The binder, a nanobody, covered a patch of strands and neighbouring loops on a transmembrane protein from Planctomycetota. The strands offered mixed hydrophobic and polar side chains, flanked by an acidic loop and the end of the chain.

Target sequence: MTSKKLTLADLENNEPLPEILEAEWAKDQVLQLFADLSEGADVQHVQMKSTATDATVSLAEAASAFAADEAQAIQVRYVFENEMWCDTIMPGNPTTKIIRNRLPTG

Starting binder sequence: QVQLVETGGGLVQPGGSLRLSCTASGFSSNIPYATWYRQAPGKQRELVAVINVLFGNTNYTDSVRGRFTISRDNTKNMVYLQMNSLKPEDTAVYYCNVNGQRSWGQGTQVTVSS

Structure prediction before any mutation:
């Protein structure tokens, strides 16, 4: 069974994000996720692990590092439709594992 | 398939403490996150606490922040919720989940009553 596609830009206005989702995506689908998050979400924080660092970065920096195969893991925390979300991106070969989960809010 | 078993609930007075445990068959130390939810009678299930062990961060709903601590034992296939300074409002059935598994365990009842 294929995993549900994770995208903000392709959702119709009435469909909420799934509360919890696990997916394995090709590199191009993950690059589209970065674009979708940039266009459709209020990104609050991006953390990236690379060979030498574990640092706060911009979404654009994380996307560039992912494209260059330089990221070991990326976490994006964002607001979409008044809910807090976290996408955890774990690059691999041949696919990248993505976990999306809702975060508790006050 | 992951199977979830919650334990550690019980009856406790306000101000007391309980430690909940979650055993997951098939739970792996490489899976980056786990959650606790609770459901009070007549209410929807609510997300209480999240741990992301890959990045080391935890998150809590405001009503429990500072009182509850989610944790994981790397040497066991276990997730915990330490609950301190319990209040009657914390009365609920508590459920764990790992990595977005769609099935739920039976939960464990926590009752805080004077």
């Amino acid at each position: 069974m294929t995993s549900k596609k994770l995208t903000l830009a392709d959702l119709e206005n009435n469909e909420p994000l799934p509360e919890i989702l696990e997916a394995e995506w090709a590199k191009d689908q993950v690059l589209q996720l970065f674009a979708d998050l940039s266009e459709g979400a209020d990104v609050q924080h991006v953390q990236m692990k690379s060979t030498a660092t574990d640092a706060t970065v911009s979404l654009a920096e994380a996307a560039s590092a992912f494209a260059a195969d330089e990221a070991q893991a990326i976490q994006v925390r964002y607001v979409f439709e008044n809910e807090m979300w976290c996408d955890t991106i774990m690059p691999g070969n041949p696919t990248t594992k993505i976990i999306r989960n809702r975060l508790p809010t006050g | 398939q992951v199977q979830l078993v919650e334990t550690g609930g019980g009856l406790v007075q306000p101000g007391g403490s309980l430690r909940l445990s979650c055993t997951a068959s098939g739970f792996s130390s490489n899976i980056p996150y786990a959650t606790w939810y609770r459901q009070a009678p007549g209410k929807q299930r609510e997300l209480v606490a999240v741990i992301n062990v890959l990045f080391g961060n935890t998150n809590y709903t405001d009503s429990v922040r500072g009182r509850f601590t989610i944790s994981r034992d790397n040497t066991k296939n276990m997730v915990y919720l330490q609950m301190n300074s319990l209040k009657p409002e914390d009365t609920a059935v508590y459920y764990c989940n790992v990595n977005g598994q769609r099935s739920w365990g039976q939960g464990t009842q926590v009752t805080v009553s004077s």

All structures and binding effects here were computed, and would need experiments to confirm them. Numbering is sequential along each chain rather than by an antibody scheme.

Of the binder's three recognition loops, CDR2 made the broadest contact, reaching target Gln75, Thr88, Met90 and their neighbours. CDR1 lay against target Ile99, while the framework met the stretch around target Pro104.

## Round 1: binder position 57

Binding was assessed for asparagine 57 to histidine; the variant was predicted to bind far less strongly than the starting design. Asn57 had hydrogen-bonded to target Gln75. The variant could not be placed reliably, perhaps because the bulkier ring could not reproduce that bond's geometry.

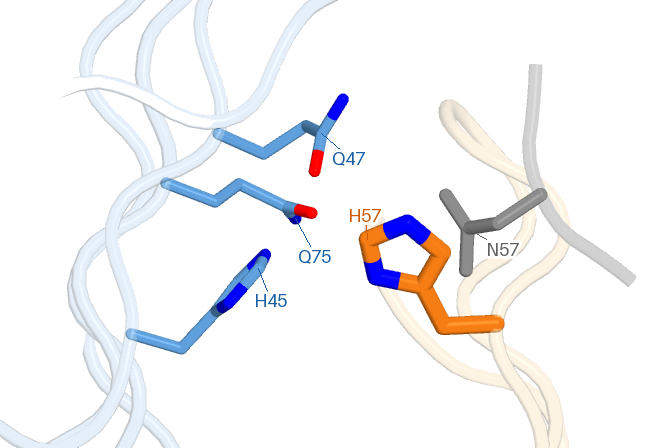
Asparagine 57 to histidine near target His45, Gln47 and Gln75, with the old side chain gray, the new one orange and target residues blue. In every panel, a dashed line is a polar contact in that particular model; the text counts only contacts that most of the models share.

## Round 2: binder position 55

Phenylalanine 55 to leucine was predicted to be highly unfavorable for binding. The ring had rested against target Gln47, Lys49, Ala73, Ile74 and Gln75. No dependable arrangement emerged with leucine, suggesting that hydrophobicity alone could not replace a broad, flat face.

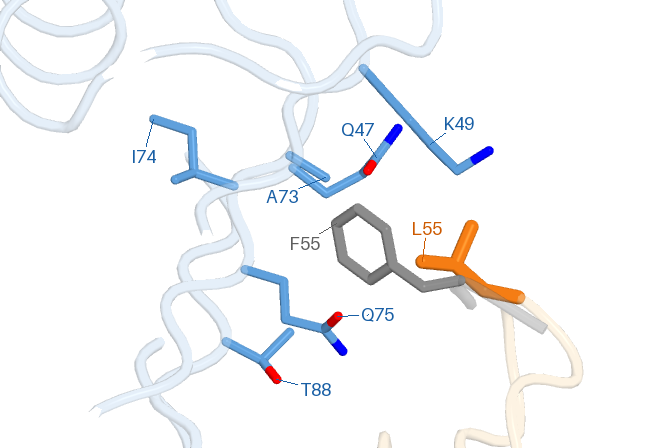
Phenylalanine 55 to leucine, overlaid on the earlier pose, near target Gln47, Lys49 and Gln75.

## Round 3: binder position 54

For leucine 54 to glutamate, the predicted effect on target binding was very unfavorable. Leu54 had touched target Met90, and the variant's placement was uncertain. Burying a charge beside methionine would plausibly be costly.

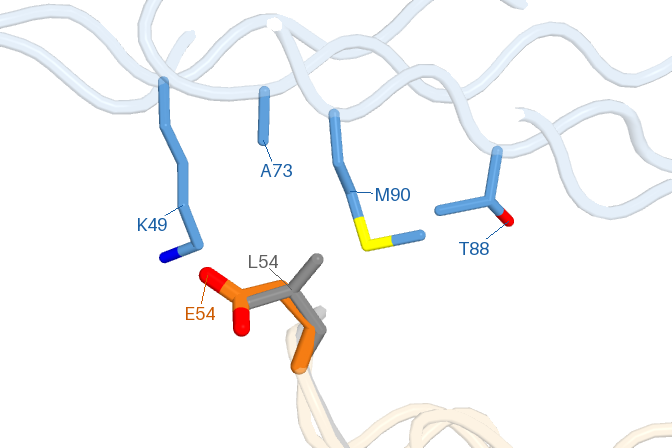
Leucine 54 to glutamate, overlaid on the earlier pose, near target Lys49 and Met90.

## Round 4: binder position 54

Leucine 54 to methionine greatly weakened predicted binding. Methionine kept the greasy character suited to target Met90, yet gave no trustworthy complex. Shape or flexibility therefore seemed to matter here, as well as charge.

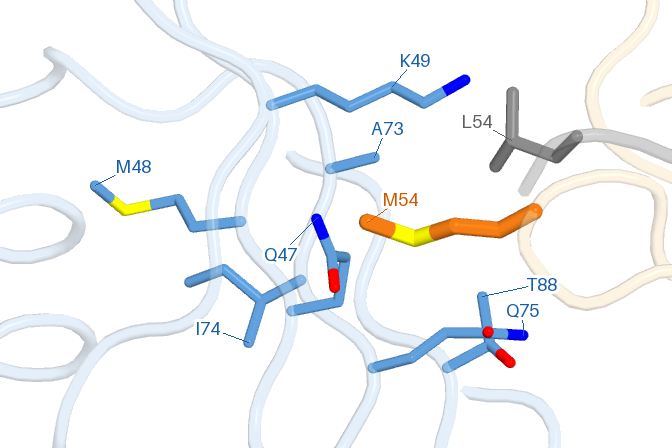
Leucine 54 to methionine, with target Lys49, Ala73 and Thr88.

## Round 5: binder position 59

The asparagine 59 to isoleucine variant was predicted to bind much less strongly than the best design so far, still the original. Asn59 had lain against target Leu103 and Pro104. Isoleucine might seem a natural partner for these, but its branched shape may have fitted poorly, and the docking was unresolved.

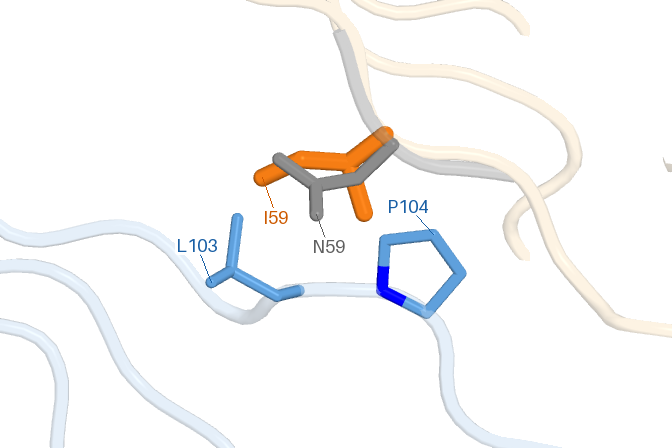
Asparagine 59 to isoleucine, overlaid on the earlier pose, beside target Leu103 and Pro104.

## Round 6: binder positions 55 and 100

Phenylalanine 55 to asparagine, with glycine 100 to lysine, was computed to be strongly unfavorable for binding. The pair removed the ring beside target Gln75 and added a long, charged chain where Gly100 had grazed target Ile20. No reliable complex resulted, and the two effects could not be separated.

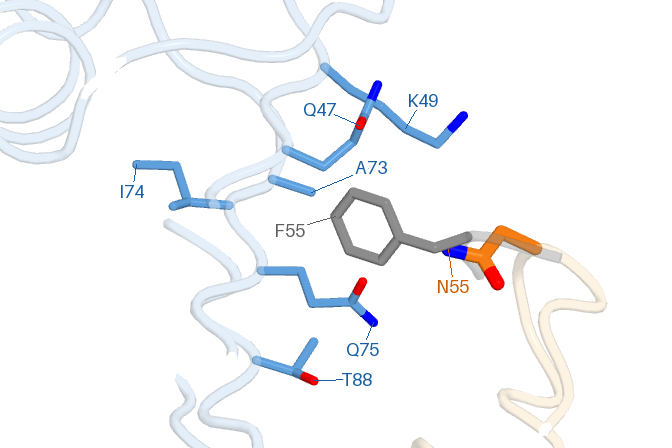
Phenylalanine 55 to asparagine, overlaid on the earlier pose, near target Gln47, Ala73 and Gln75.

## Round 7: binder position 100

For glycine 100 to alanine, the predicted effect was favorable. This CDR3 residue went from brushing target Ile20 to nestling against Ile20 and Glu22. The added methyl group probably filled a small gap or steadied the loop, and the edit was carried forward.

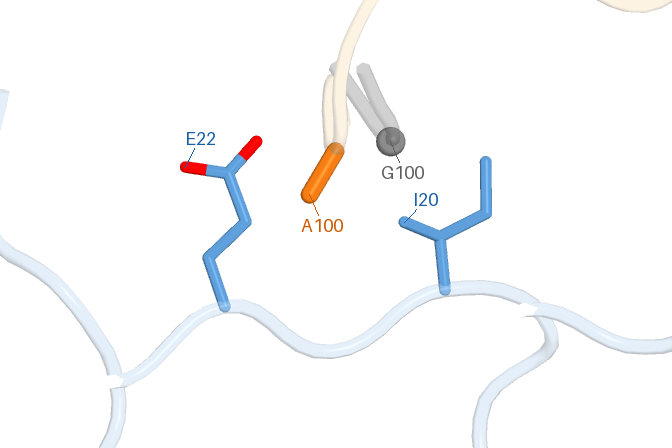
Glycine 100 to alanine beside target Ile20 and Glu22.

## Round 8: binder position 33

Tyrosine 33 to phenylalanine sharply weakened modelled binding. Tyr33, in CDR1, had leaned on target Ile20 and Ile99. Removing only its hydroxyl left the binder without a convincing placement, which those nonpolar contacts did not explain.

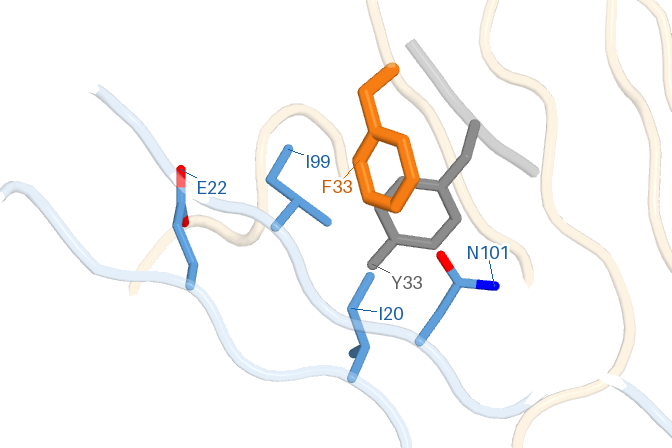
Tyrosine 33 to phenylalanine among target Ile20, Glu22, Ile99 and Asn101.

## Round 9: binder position 54

Binding was assessed for leucine 54 to isoleucine; the variant was expected to bind far less strongly than the best design so far. Leu54 by now touched target Lys49 and Met90. Moving the branch nearer the backbone may have spoiled that fit in this setting, though the new contacts could not be determined.

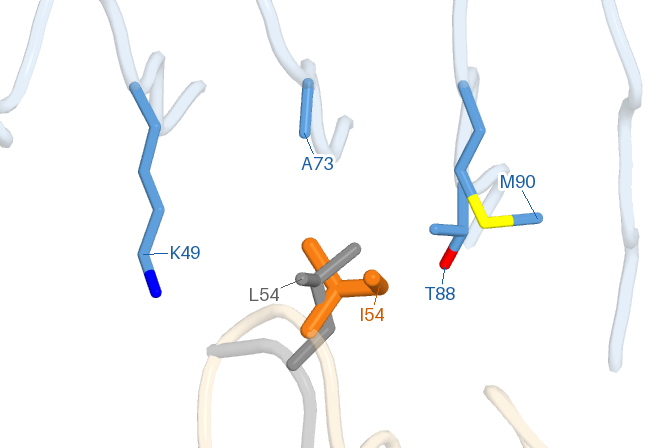
Leucine 54 to isoleucine near target Lys49, Thr88 and Met90.

## Round 10: binder positions 28 and 54

Serine 28 to asparagine, with leucine 54 to isoleucine, was very unfavorable for predicted binding. Ser28, in CDR1, had made no lasting target contact. Changing it did not rescue isoleucine beside target Met90, and the binder's position remained uncertain.

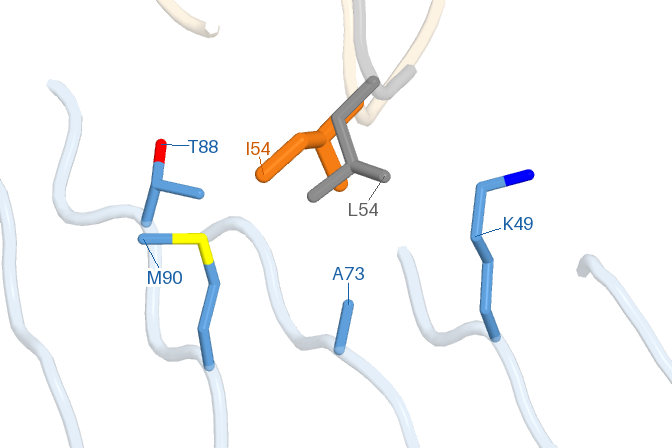
Leucine 54 to isoleucine, overlaid on the earlier pose, near target Lys49 and Met90.

## Round 11: binder positions 32 and 54

For proline 32 to tyrosine, with leucine 54 to isoleucine, the computed effect on binding was favorable. Tyr32 kept proline's contacts with target Met90 and Ile99 and also reached Lys97. Ile54 traded target Lys49 for Thr88 while retaining Met90, and binder Phe55 gained target Met48.

Because isoleucine alone had fared badly in the same background, tyrosine evidently made the difference, perhaps by completing the packing around Met90. Whether isoleucine added anything alongside it was untested. Both edits were kept.

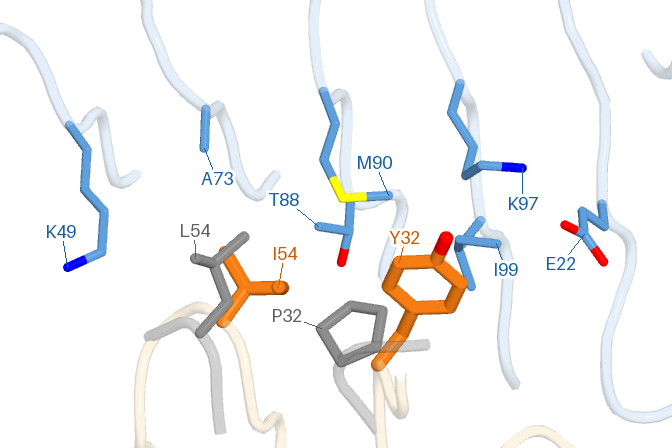
Proline 32 to tyrosine and leucine 54 to isoleucine around target Thr88, Met90, Lys97 and Ile99.

## Round 12: binder positions 30 and 33

Asparagine 30 to glutamate, with tyrosine 33 to isoleucine, improved predicted binding. Neither residue at position 30 touched the target steadily, while Ile33 retained target Asn101 and lost Ile99. These contacts did not explain the gain, and neither edit could be credited alone. Both went forward.

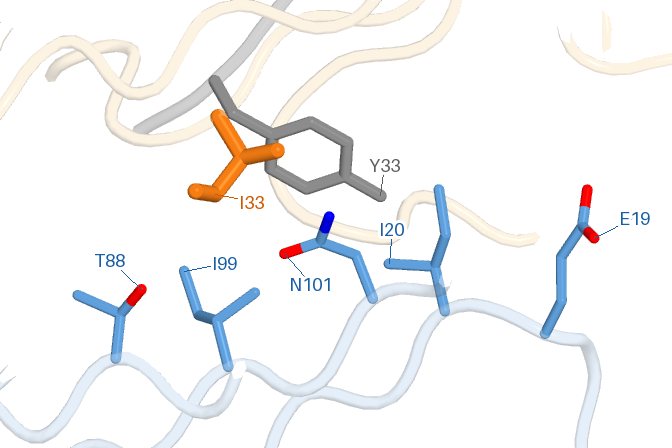
Tyrosine 33 to isoleucine near target Ile20, Ile99 and Asn101.

## Round 13: binder position 55

In this updated background, the phenylalanine 55 to leucine variant was predicted to bind far less strongly than the best design so far. The ring had spanned target Gln47 to Lys49 and Ala73 to Gln75, whereas leucine reached only Gln75. This supported the idea that bridging both strands required a broad side chain.

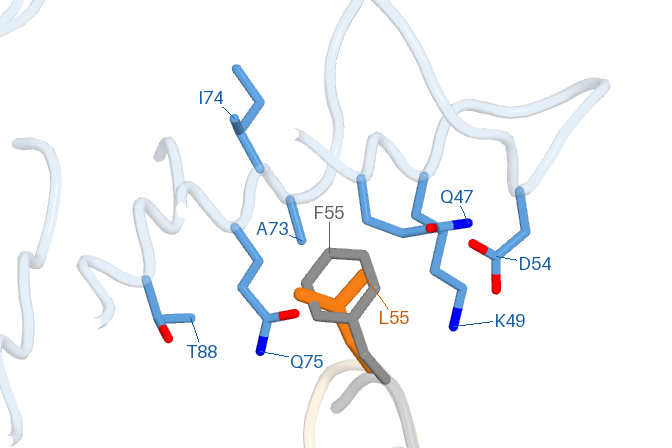
Phenylalanine 55 to leucine near target Gln47, Lys49, Ala73 and Gln75.

## Round 14: binder position 59

Asparagine 59 to isoleucine was predicted to be highly unfavorable for binding. Ile59 added target Leu103 to the existing Pro104 contact, but the binder shifted. Its Thr35 met target Ile20, while its Leu47 and Val50 both lost Pro104. A local gain apparently came at the expense of the surrounding fit.

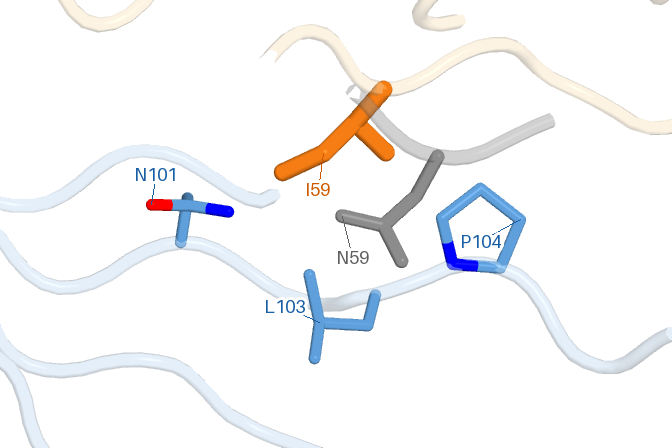
Asparagine 59 to isoleucine beside target Asn101, Leu103 and Pro104.

## Round 15: binder positions 50 and 102

For valine 50 to histidine, with arginine 102 to leucine, the predicted effect was unfavorable. His50 kept valine's contact with target Pro104, added Leu103 and hydrogen-bonded to Asn101. In CDR3, Arg102 had skimmed target Leu17, whereas Leu102 settled against Leu21; binder Asn99 also gained target Ile99. The richer contacts did not explain the decline, although burying a polar histidine could have carried a cost.

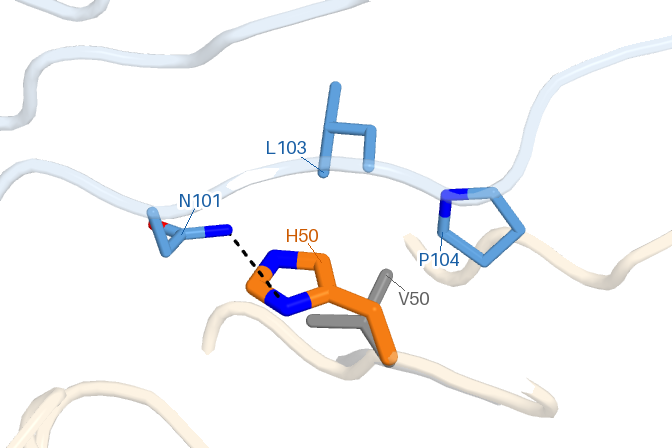
Valine 50 to histidine beside target Asn101, Leu103 and Pro104.

## Round 16: binder position 58

Threonine 58 to isoleucine improved modelled binding and was retained. Neither side chain made persistent contact with the target, although binder Asn99 gained target Ile99. The benefit was presumably indirect, perhaps through the conformation of CDR2.

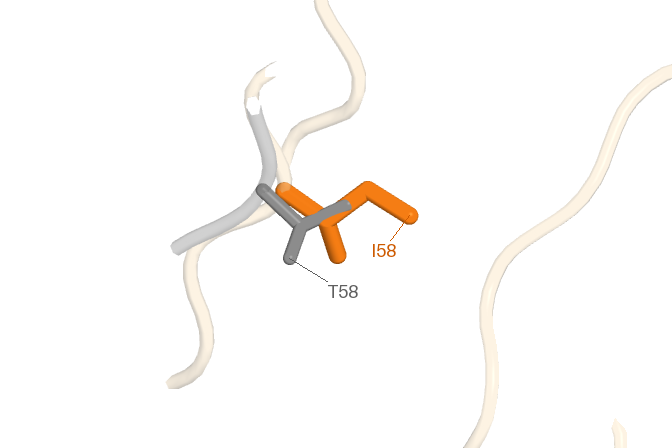
Threonine 58 to isoleucine, with no target residue near enough to be drawn.

## Round 17: binder positions 32 and 55

Binding was assessed for tyrosine 32 to leucine with phenylalanine 55 to glycine; the variant was predicted to bind much less strongly than the best design so far. Tyr32 had covered target Met90, Lys97 and Ile99, and Phe55 the strands around target Met48 and Ile74. Losing both rings probably removed too much packing surface, and no credible complex emerged.

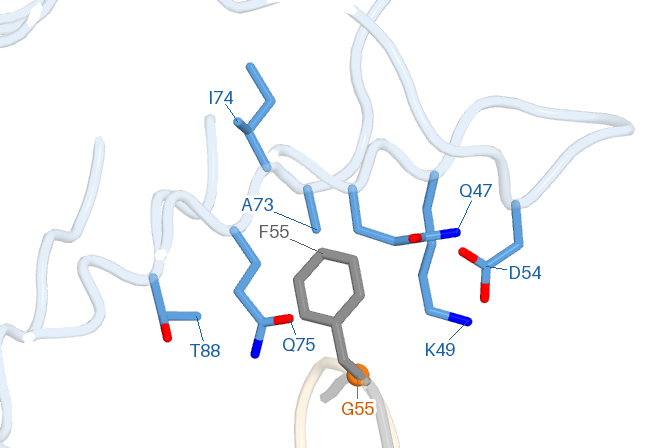
Phenylalanine 55 to glycine, overlaid on the earlier pose, near target Lys49, Ile74 and Gln75.

## What the predictions favored

The best design overall came from round 16, with a confidently modelled interface and far better predicted binding than the start. It carried Glu30, Tyr32, Ile33, Ile54, Ile58 and Ala100.

Final binder sequence: QVQLVETGGGLVQPGGSLRLSCTASGFSSEIYIATWYRQAPGKQRELVAVINVIFGNINYTDSVRGRFTISRDNTKNMVYLQMNSLKPEDTAVYYCNVNAQRSWGQGTQVTVSS

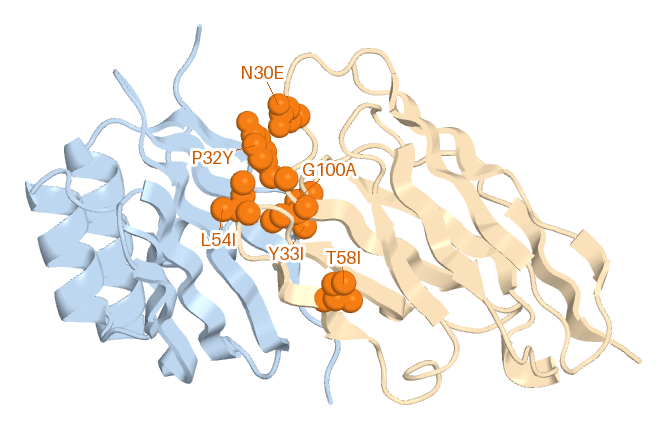
The final complex, with the target pale blue, the binder pale orange and side chains that differ from the start as orange spheres.

The predictions favored aromatic rings on the target's strands: binder Phe55 across Gln47 to Lys49 and Ala73 to Gln75, and binder Tyr32 over Met90, Lys97 and Ile99. Hydrophobic Ile54 covered target Thr88 and Met90, but was favored only alongside Tyr32. The small amides of binder Asn52 and Asn57 supplied hydrogen bonds to target Thr88 and Gln75, respectively.

Around this core, modest side chains suited the models. Binder Leu47, Val50 and Asn59 held target Pro104, binder Ile33 and Asn99 met target Ile99, and binder Ala100 ended up against target Glu19. Glu30 and Ile58 stayed without steady contacts.

The predictions argued against shrinking Phe55, placing histidine at 57 or isoleucine at 59, putting glutamate or methionine at 54, using phenylalanine at 33, or pairing His50 with Leu102. They favored preserving the overall fit over simply adding contacts, with each edit judged alongside its neighbours.